# Substitutions at an antibody interface with a Hoylesella oralis protein

The target is a glycosyltransferase 2-like domain-containing protein from Hoylesella oralis, possibly a single domain of it.

Target sequence: MENELGTKVSVIIPVYNSEDTIGQCIESVATQTFGDIEIIVVDDGSNDRSSAVCDKMSEGDKRIIVVHQPNLGRSKARENGVKMARGEWITFVDSDDTLPPIYVRISKLIARIGR

Starting antibody Fv, numbered sequentially along each chain: VH: DVQLQESGPSLVKPSQTLSLTCSVTGDSVTNNGWSWIRKFPGNRLEYMGFVSHRGRTYYNPSLKSRISITRDTSKNQYYLDLNSVTTEDTATYYCANYFITYWGQGTLVTVSA VL: DIVLTQSPATLSVTPGNSVSLSCRASQSVYDYLHWYQQKSHESPRLLIKYATKRESGIPSRFSGSGSGTDFTLSINSVETEDFGMYFCQQRWDKVATFGGGTKLEIK

A model of the two together, with the target as the first chain:
């Protein structure tokens, strides 16, 4: 049974020449305690090993979806990620950043309670 | 929670094929990549290889054409076949997930005449 | 293959003292370096991921440092439960490799 049918959150990660940080970034998202996620990694025409790292990680977890595009800039990479998103909620993560383990769970709880 | 359990023979004769099964519970075998890792009697760990959620395989070059990792999605299991074993293949064999955060209990396989 | 060299092979320590374990990579692995602990008759346990990030549930006396080729696992105020094997692992290359291990034992 595919987890995609119950996907609640789309995490969008635009990537450009981040070979030294992108692995940790993607793993921090993939290991969130809230598991109903998809991870859309948009490789914006990287010319270092970023593309290879992203592709390798997508082989490890079905929820990781990698898209390669020409170098069109971060805003375009985010836009293309949003166009692919199927989650009820969307969030962005920078390729040089990481999320604490319960970030997605807490973020959804706060949004549901709302203001 | 994901749980992994190795099973198979504890004794294999030289030149035969070592065949092990990893049973996965708490997740579908198609949702992740899965690894085999072994620990030799001298406490050395060796990463053996990995099968992706798409079924693509990646093997340690030191094992070359001797290793095969396969899976059976209907049984939610994945497998290790190591051909032409010698006594140097005596080790404790572990299954693990892609991020190597979940490990099975390990199974000792002795290769002896 | 990326070779990871751990030193010392064996480290004897009195509980309460602090120790540092070394892992050196044959080429840069950036921060794609992880540390595992294995006690007798147990499966390995992840301690530190990406050189410096403590895994959930790991005591704060464990810390990691370094990047590139030189990495250190530090254990502040060793407790009796800490004795066992410690392994570094790189996952920068397409196939992961482990260091030869450091045995931490009571002095």
């Amino acid at each position: 049974m595919e987890n995609e049918l119950g996907t609640k959150v789309s995490v969008i990660i635009p990537v450009y020449n981040s070979e030294d940080t992108i692995g940790q970034c993607i793993e921090s998202v993939a290991t969130q305690t809230f598991g109903d996620i998809e991870i859309i990694v948009v490789d914006d025409g990287s010319n270092d090993r970023s593309s290879a790292v992203c592709d390798k990680m997508s082989e490890g977890d079905k929820r990781i979806i990698v898209v390669h595009q020409p170098n069109l800039g971060r805003s375009k990479a985010r836009e293309n990620g949003v166009k692919m998103a199927r989650g009820e909620w969307i969030t962005f993560v920078d390729s040089d950043d990481t999320l604490p383990p319960i970030y997605v769970r807490i973020s959804k709880l706060i949004a549901r309670i709302g203001r | 929670d994901v749980q992994l359990q190795e099973s198979g023979p504890s004794l294999v004769k030289p030149s035969q094929t070592l065949s092990l099964t990893c049973s996965v519970t708490g997740d579908s075998v198609t949702n992740n990549g899965w690894s085999w890792i072994r620990k030799f009697p001298g406490n050395r760990l060796e990463y053996m290889g990995f099968v992706s959620h798409r079924g693509r395989t990646y093997y340690n070059p030191s094992l070359k054409s001797r290793i095969s990792i396969t899976r059976d999605t209907s049984k939610n299991q994945y497998y290790l076949d190591l051909n032409s074993v010698t006594t140097e293949d005596t080790a404790t064999y572990y299954c693990a997930n892609y991020f190597i955060t979940y490990w099975g209990q390990g199974t000792l396989v002795t290769v002896s005449a | 293959d990326i070779v990871l060299t751990q030193s010392p092979a064996t480290l004897s320590v009195t509980p309460g003292n602090s120790v540092s374990l070394s892992c050196r990579a044959s080429q840069s692995v950036y921060d794609y370096l992880h540390w595992y602990q294995q006690k007798s008759h147990e499966s390995p346990r992840l301690l530190i991921k990406y050189a410096t990030k403590r895994e959930s549930g790991i005591p704060s006396r464990f810390s990691g440092s370094g990047s590139g080729t030189d990495f250190t696992l530090s254990i502040n105020s060793v407790e009796t439960e800490d004795f066992g094997m410690y392994f570094c692992q790189q996952r920068w290359d397409k196939v992961a490799t482990f260091g030869g291990g450091t045995k931490l034992e009571i002095k």

All structures and binding effects described here are computed, and only experiments could confirm them.

## CDR-L3 and the other binding loops

The first variant, light-chain R91K, leaves predicted affinity essentially unchanged. Arg91 in CDR-L3 hydrogen-bonds to target Lys56 through its backbone, which lysine does equally well. The starting design remains the current lead.

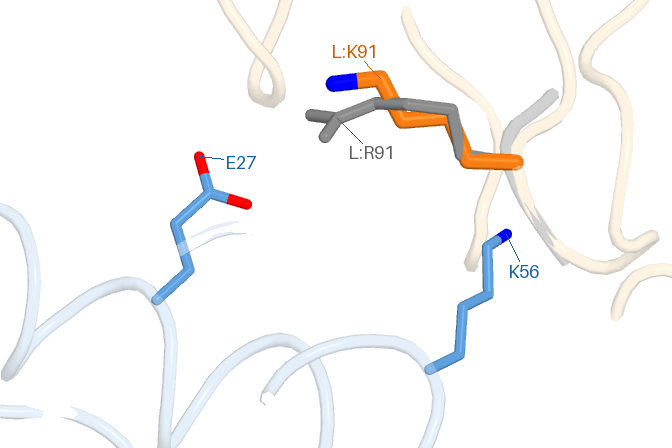
Light-chain R91K, with the old side chain in gray, the new one in orange, and target Glu27 and Lys56 in blue. Dashes in these pictures mark polar contacts in a single prediction; the text counts only contacts that most of the models share.

Combining heavy-chain H53F and R54N with light-chain W92V decreases predicted affinity. In CDR-H2, Phe53 cannot reproduce histidine's hydrogen bond to the target Ser58 backbone, and neutral Asn54 gives up the salt bridge to target Glu59. Val92 keeps a backbone bond to target Arg49 but loses tryptophan's packing. The pose also shifts, stripping contacts from CDR-H3, and no single substitution can be blamed.

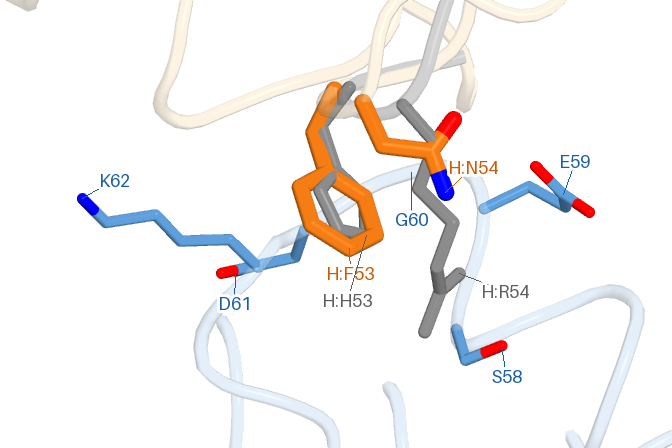
Heavy-chain H53F and R54N beside target residues Ser58 to Lys62.

A variant with heavy-chain N32H and I100L and light-chain K94D is more likely to bind, by the model, and becomes the current lead. His32, like the asparagine before it, only grazes target Gly60 and Asp61, while neither residue at heavy-chain position 100 engages the target consistently. In CDR-L3, however, a lysine that merely brushed target Lys56 becomes an aspartate that forms a salt bridge with target Arg49 and a backbone hydrogen bond to Lys56. Reversing the charge beside these basic residues is the likeliest explanation, though it is not tested alone.

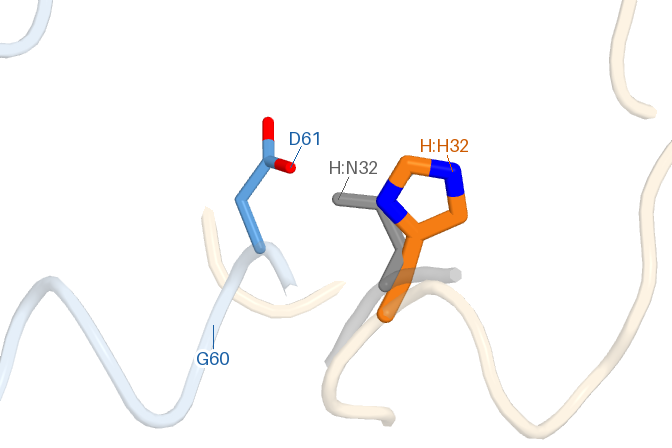
Heavy-chain N32H near target Gly60 and Asp61.

## Around target Glu59 and Arg49

Predicted affinity decreases with heavy-chain F50K. Phe50 in CDR-H2 lies against target Glu59, whereas the lysine, despite its complementary charge, finds no lasting partner. CDR-H3 gains some contacts and loses another, the salt bridge from heavy-chain Arg54 disappears, and light-chain Trp92 leaves target Glu19. The ring seems to support its surroundings in a way a flexible charged chain cannot.

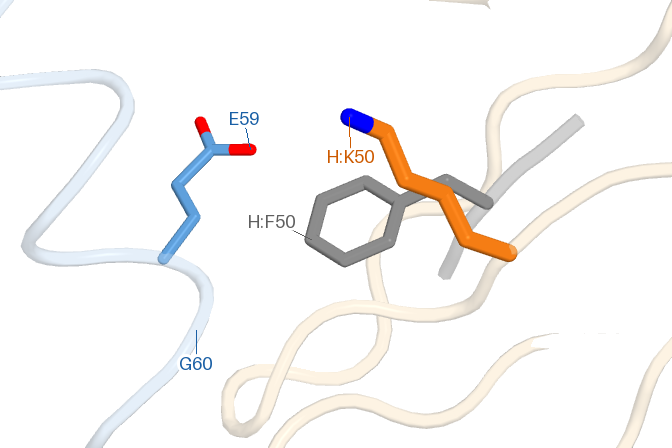
Heavy-chain F50K with target Glu59 and Gly60.

Light-chain W92F is about as likely to bind as the current lead, by the model, and is not adopted. Phenylalanine preserves both the packing against target Glu19 and Arg49 and the backbone bond to Arg49, so the smaller ring appears sufficient.

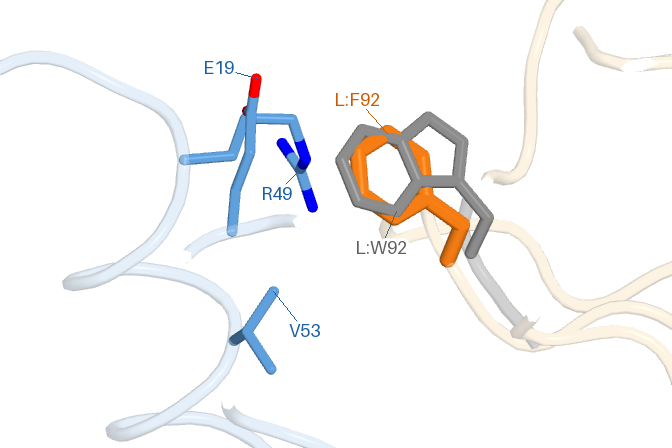
Light-chain W92F among target Glu19, Arg49 and Val53.

With heavy-chain S52T, predicted affinity decreases sharply. Ser52 in CDR-H2 hydrogen-bonds to target Glu59. Threonine still touches the glutamate but loses that bond, and heavy-chain Phe50 loses its contact with Glu59 too. The added methyl group probably crowds the site or turns the hydroxyl away, showing how costly a conservative substitution can be.

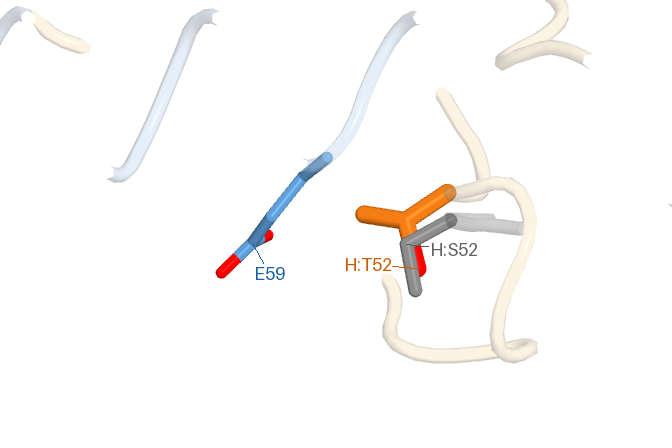
Heavy-chain S52T next to target Glu59.

Heavy-chain G33T and F99L together with light-chain D93N give a variant far less likely to bind, by the model. In the current lead, Gly33 of CDR-H1 makes a backbone hydrogen bond with target Gly60, Phe99 of CDR-H3 rests on target Glu27 and Met57, and the Asp93 backbone bonds to target Lys56. The variant cannot be placed reliably, so which of these contacts suffers is unknown.

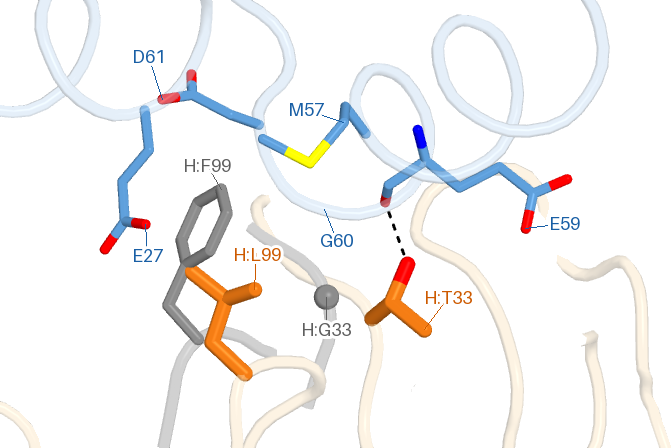
Heavy-chain G33T and F99L with target Glu27, Met57 and Glu59 to Asp61.

A large decrease in predicted affinity follows heavy-chain S52R, R56H and Y98E, and the binding geometry is uncertain. The substitutions remove the serine hydroxyl and an arginine that both engage target Glu59, along with a CDR-H3 ring lying against target Lys56 and Gly60. If threonine is too bulky at position 52, arginine plausibly is too, whatever its charge.

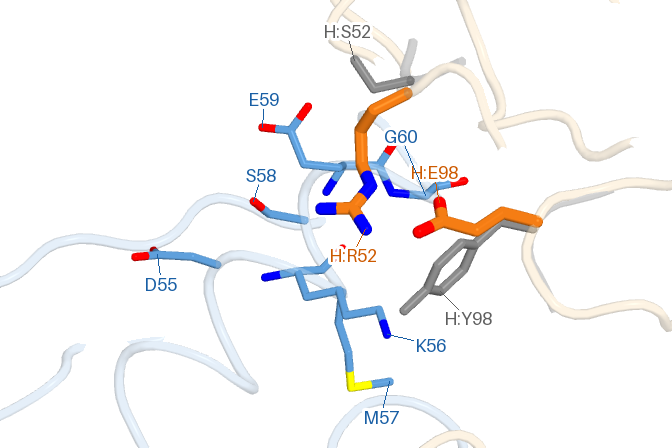
Heavy-chain S52R and Y98E, overlaid on the earlier design's pose, beside target Asp55 to Gly60.

## CDR-H3 and its surroundings

Heavy-chain Y98F increases predicted affinity, and this variant becomes the current lead. Phenylalanine retains tyrosine's contacts with target Lys56 and Gly60 and also reaches Met57. Removing the hydroxyl probably lets the ring settle against a largely nonpolar patch at the end of the target helix.

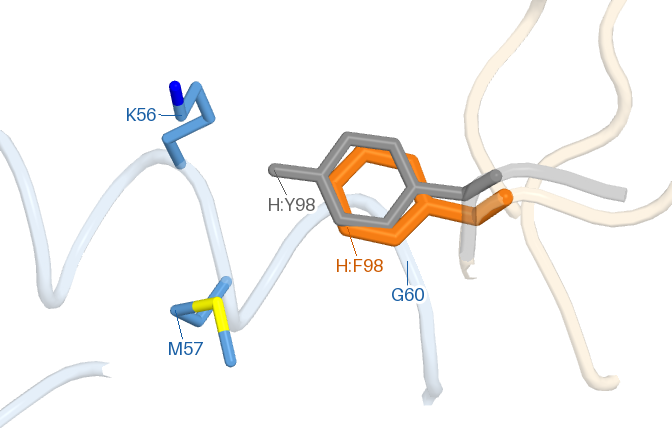
Heavy-chain Y98F against target Lys56, Met57 and Gly60.

The variant carrying heavy-chain S52R and F99Y with light-chain R91L is much less likely to bind, by the model, and has no dependable placement. Besides again sacrificing the Ser52 hydroxyl, it adds a polar group to a ring that sits against target Glu27, Ala30 and Met57. Arg91 by now only skims the target, but the individual effects cannot be separated.

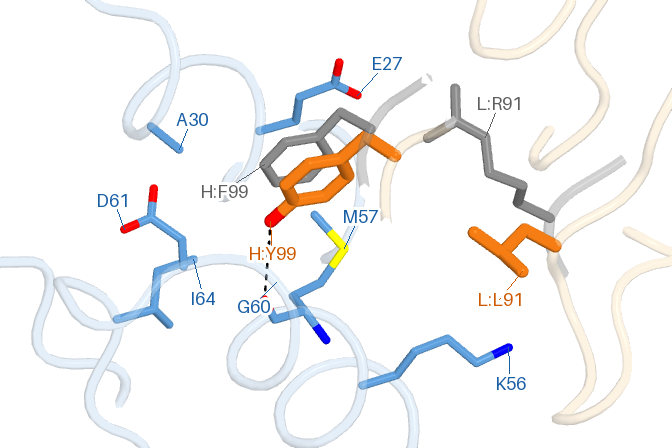
Heavy-chain F99Y and light-chain R91L near target Glu27, Ala30, Lys56 and Met57.

Predicted affinity decreases steeply for heavy-chain G33P and R56M plus light-chain K53D, with the complex left poorly defined. Proline lacks an amide hydrogen and restricts the backbone, either of which could disturb the bond from Gly33 to target Gly60. Heavy-chain Arg56 is only marginally in touch with target Glu59 at this stage, and light-chain Lys53 in CDR-L2 leans on target Gln24, in an acidic neighbourhood that may not suit aspartate.

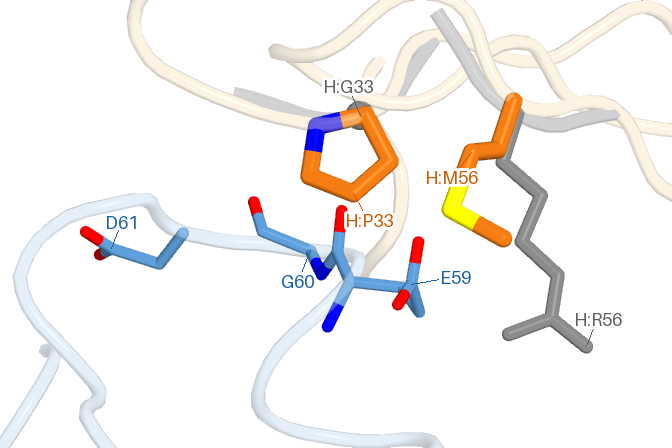
Heavy-chain R56M and G33P, superposed on the earlier design's pose, with target Glu59, Gly60 and Asp61.

Heavy-chain Y58W and F98Y, joined by the light-chain framework substitution K49I, also decrease predicted affinity greatly. Trp58 loses tyrosine's contact with target Glu59. The restored Tyr98 hydrogen-bonds to the target Lys56 backbone but no longer reaches Met57. Although Ile49 gains packing against target Glu27, light-chain Tyr30 and Lys53 lose packing against target Glu19 and Gln24, respectively. Given the Y98F result, the reversion probably explains part of the decline.

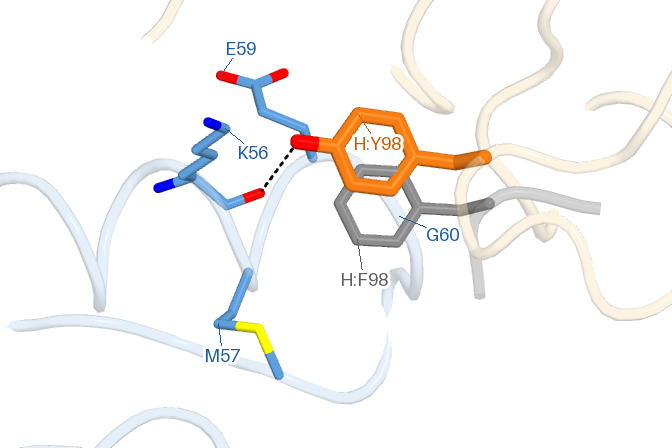
Heavy-chain F98Y with target Lys56, Met57, Glu59 and Gly60.

## CDR-H1, CDR-L1 and the target loops

By the model, heavy-chain N31W and H53Q with light-chain Y32R make binding far less likely. Gln53 reproduces histidine's contacts. Trp31 keeps the backbone bond to target Lys62 and touches target Met1, but loses asparagine's other interactions with Lys62. In CDR-L1, Arg32 retains a bond to the target Glu19 backbone while giving up tyrosine's contacts with Asp20, Gly23 and Val53. Light-chain Tyr30 and Trp92 also let go of Glu19, and a new salt bridge from light-chain Arg91 to target Glu27 does not compensate. These losses point toward Y32R without isolating it.

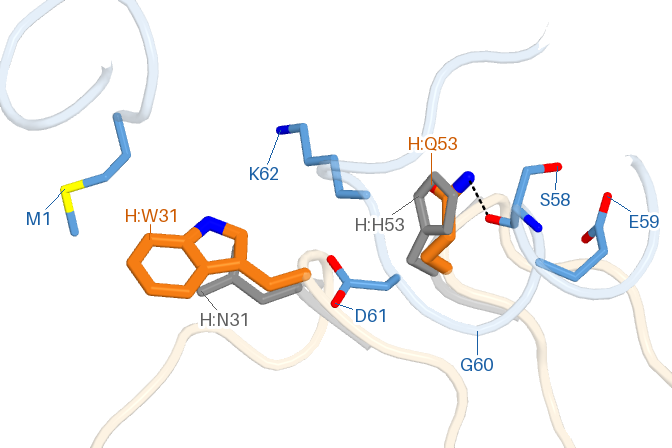
Heavy-chain H53Q and N31W with target Met1 and Ser58 to Lys62.

Predicted affinity decreases markedly when heavy-chain G33H accompanies light-chain Y30K and R91Y. Tyr30 had hydrogen-bonded to target Glu19 and covered both it and Asp20. Lysine offers these acids a matching charge but no ring, while histidine adds bulk at the close approach to target Gly60. With no trustworthy structure for the variant, these explanations remain tentative.

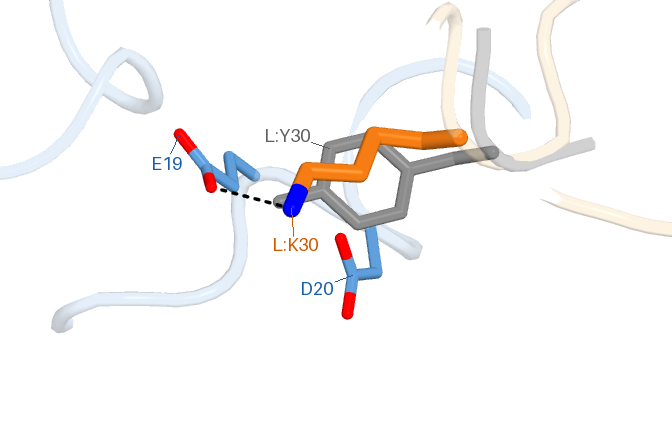
Light-chain Y30K beside target Glu19 and Asp20.

The combination of heavy-chain H53E and F99H with light-chain W92H is far less likely to bind, by the model, which settles on no clear arrangement. Glu53 would bring negative charge close to target Glu59 and Asp61, and could not ordinarily donate a hydrogen bond to the target Ser58 backbone. The histidines replace well-packed hydrophobic rings with smaller polar ones. Any of these changes could contribute.

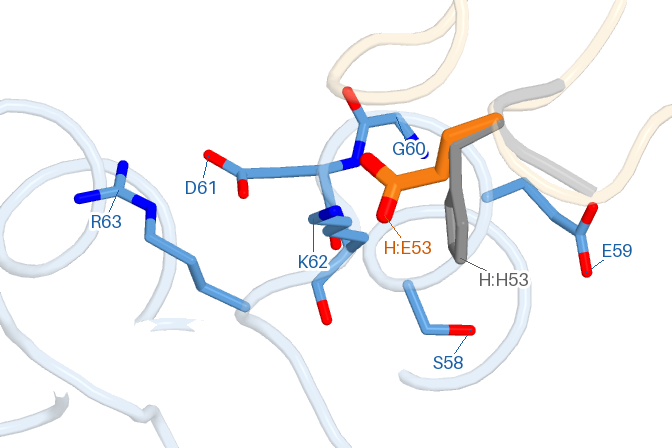
Heavy-chain H53E, mapped onto the earlier design's pose, alongside target Ser58 to Arg63.

Heavy-chain N31D has little effect on predicted affinity, so the current lead stands. Aspartate keeps the backbone bond and packing with target Lys62 and turns the side-chain hydrogen bond into a salt bridge. The cost of desolvating the charge may offset the added attraction.

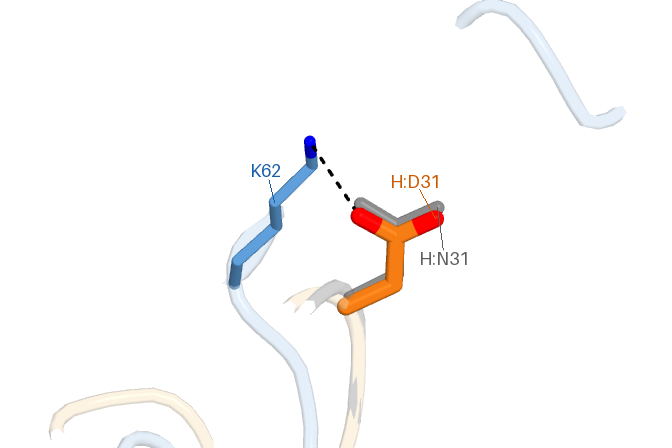
Heavy-chain N31D with target Lys62.

Heavy-chain G33Q produces a large decrease in predicted affinity. The backbone bond to target Gly60 survives, and glutamine even packs against that residue, while heavy-chain Phe99 gains contact with target Thr31. However, heavy-chain Phe50 parts from target Glu59 and Phe98 from target Lys56. A side chain here appears to displace its neighbours, consistent with the poor showing of every variant that replaces Gly33.

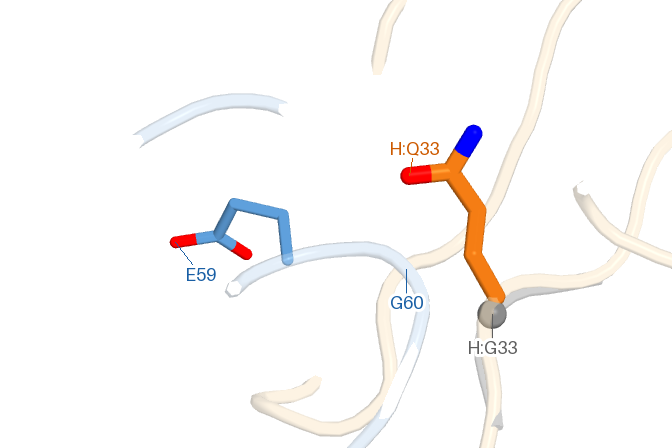
Heavy-chain G33Q beside target Glu59 and Gly60.

## What the target asks of a binder

The best design overall carries heavy-chain N32H, Y98F and I100L and light-chain K94D. Its interface is modelled with confidence, and its predicted affinity exceeds that of the starting antibody.

Final sequence: VH: DVQLQESGPSLVKPSQTLSLTCSVTGDSVTNHGWSWIRKFPGNRLEYMGFVSHRGRTYYNPSLKSRISITRDTSKNQYYLDLNSVTTEDTATYYCANFFLTYWGQGTLVTVSA VL: DIVLTQSPATLSVTPGNSVSLSCRASQSVYDYLHWYQQKSHESPRLLIKYATKRESGIPSRFSGSGSGTDFTLSINSVETEDFGMYFCQQRWDDVATFGGGTKLEIK

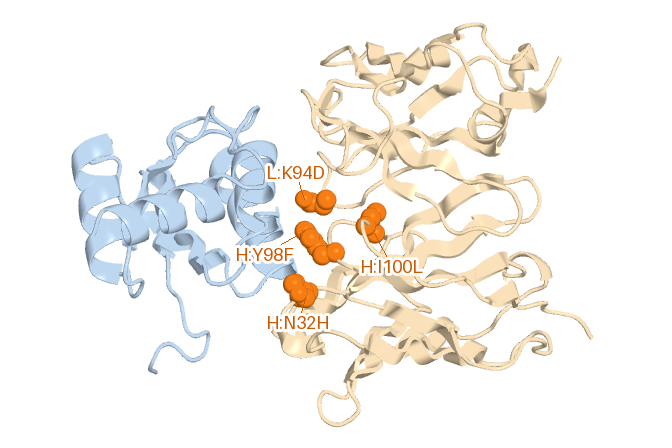
The final complex, with the target in pale blue, the antibody in pale orange, and side chains that differ from the start as orange spheres.

The predictions favor a close fit around target Glu59 and Gly60. In the heavy chain this means glycine at position 33, serine at 52 and an aromatic ring at 50, supported by a hydrogen-bond donor at 53, Arg54 and Tyr58. Phenylalanine is preferred to tyrosine at 98, next to target Met57, and Phe99 covers the adjoining surface. Either asparagine or aspartate at 31 serves target Lys62.

In the light chain, the favored design keeps Tyr30, Tyr32 and Tyr50 along the target stretch from Glu19 to Glu27, although none is tested alone. Target Arg49 is met by tryptophan or phenylalanine at 92 and, probably to advantage, by aspartate at 94. Position 91 accepts arginine or lysine.

Above all, the predictions argue against added bulk at heavy-chain positions 33 and 52, and against exchanging a well-packed ring for a positive charge simply because the nearby target surface is acidic.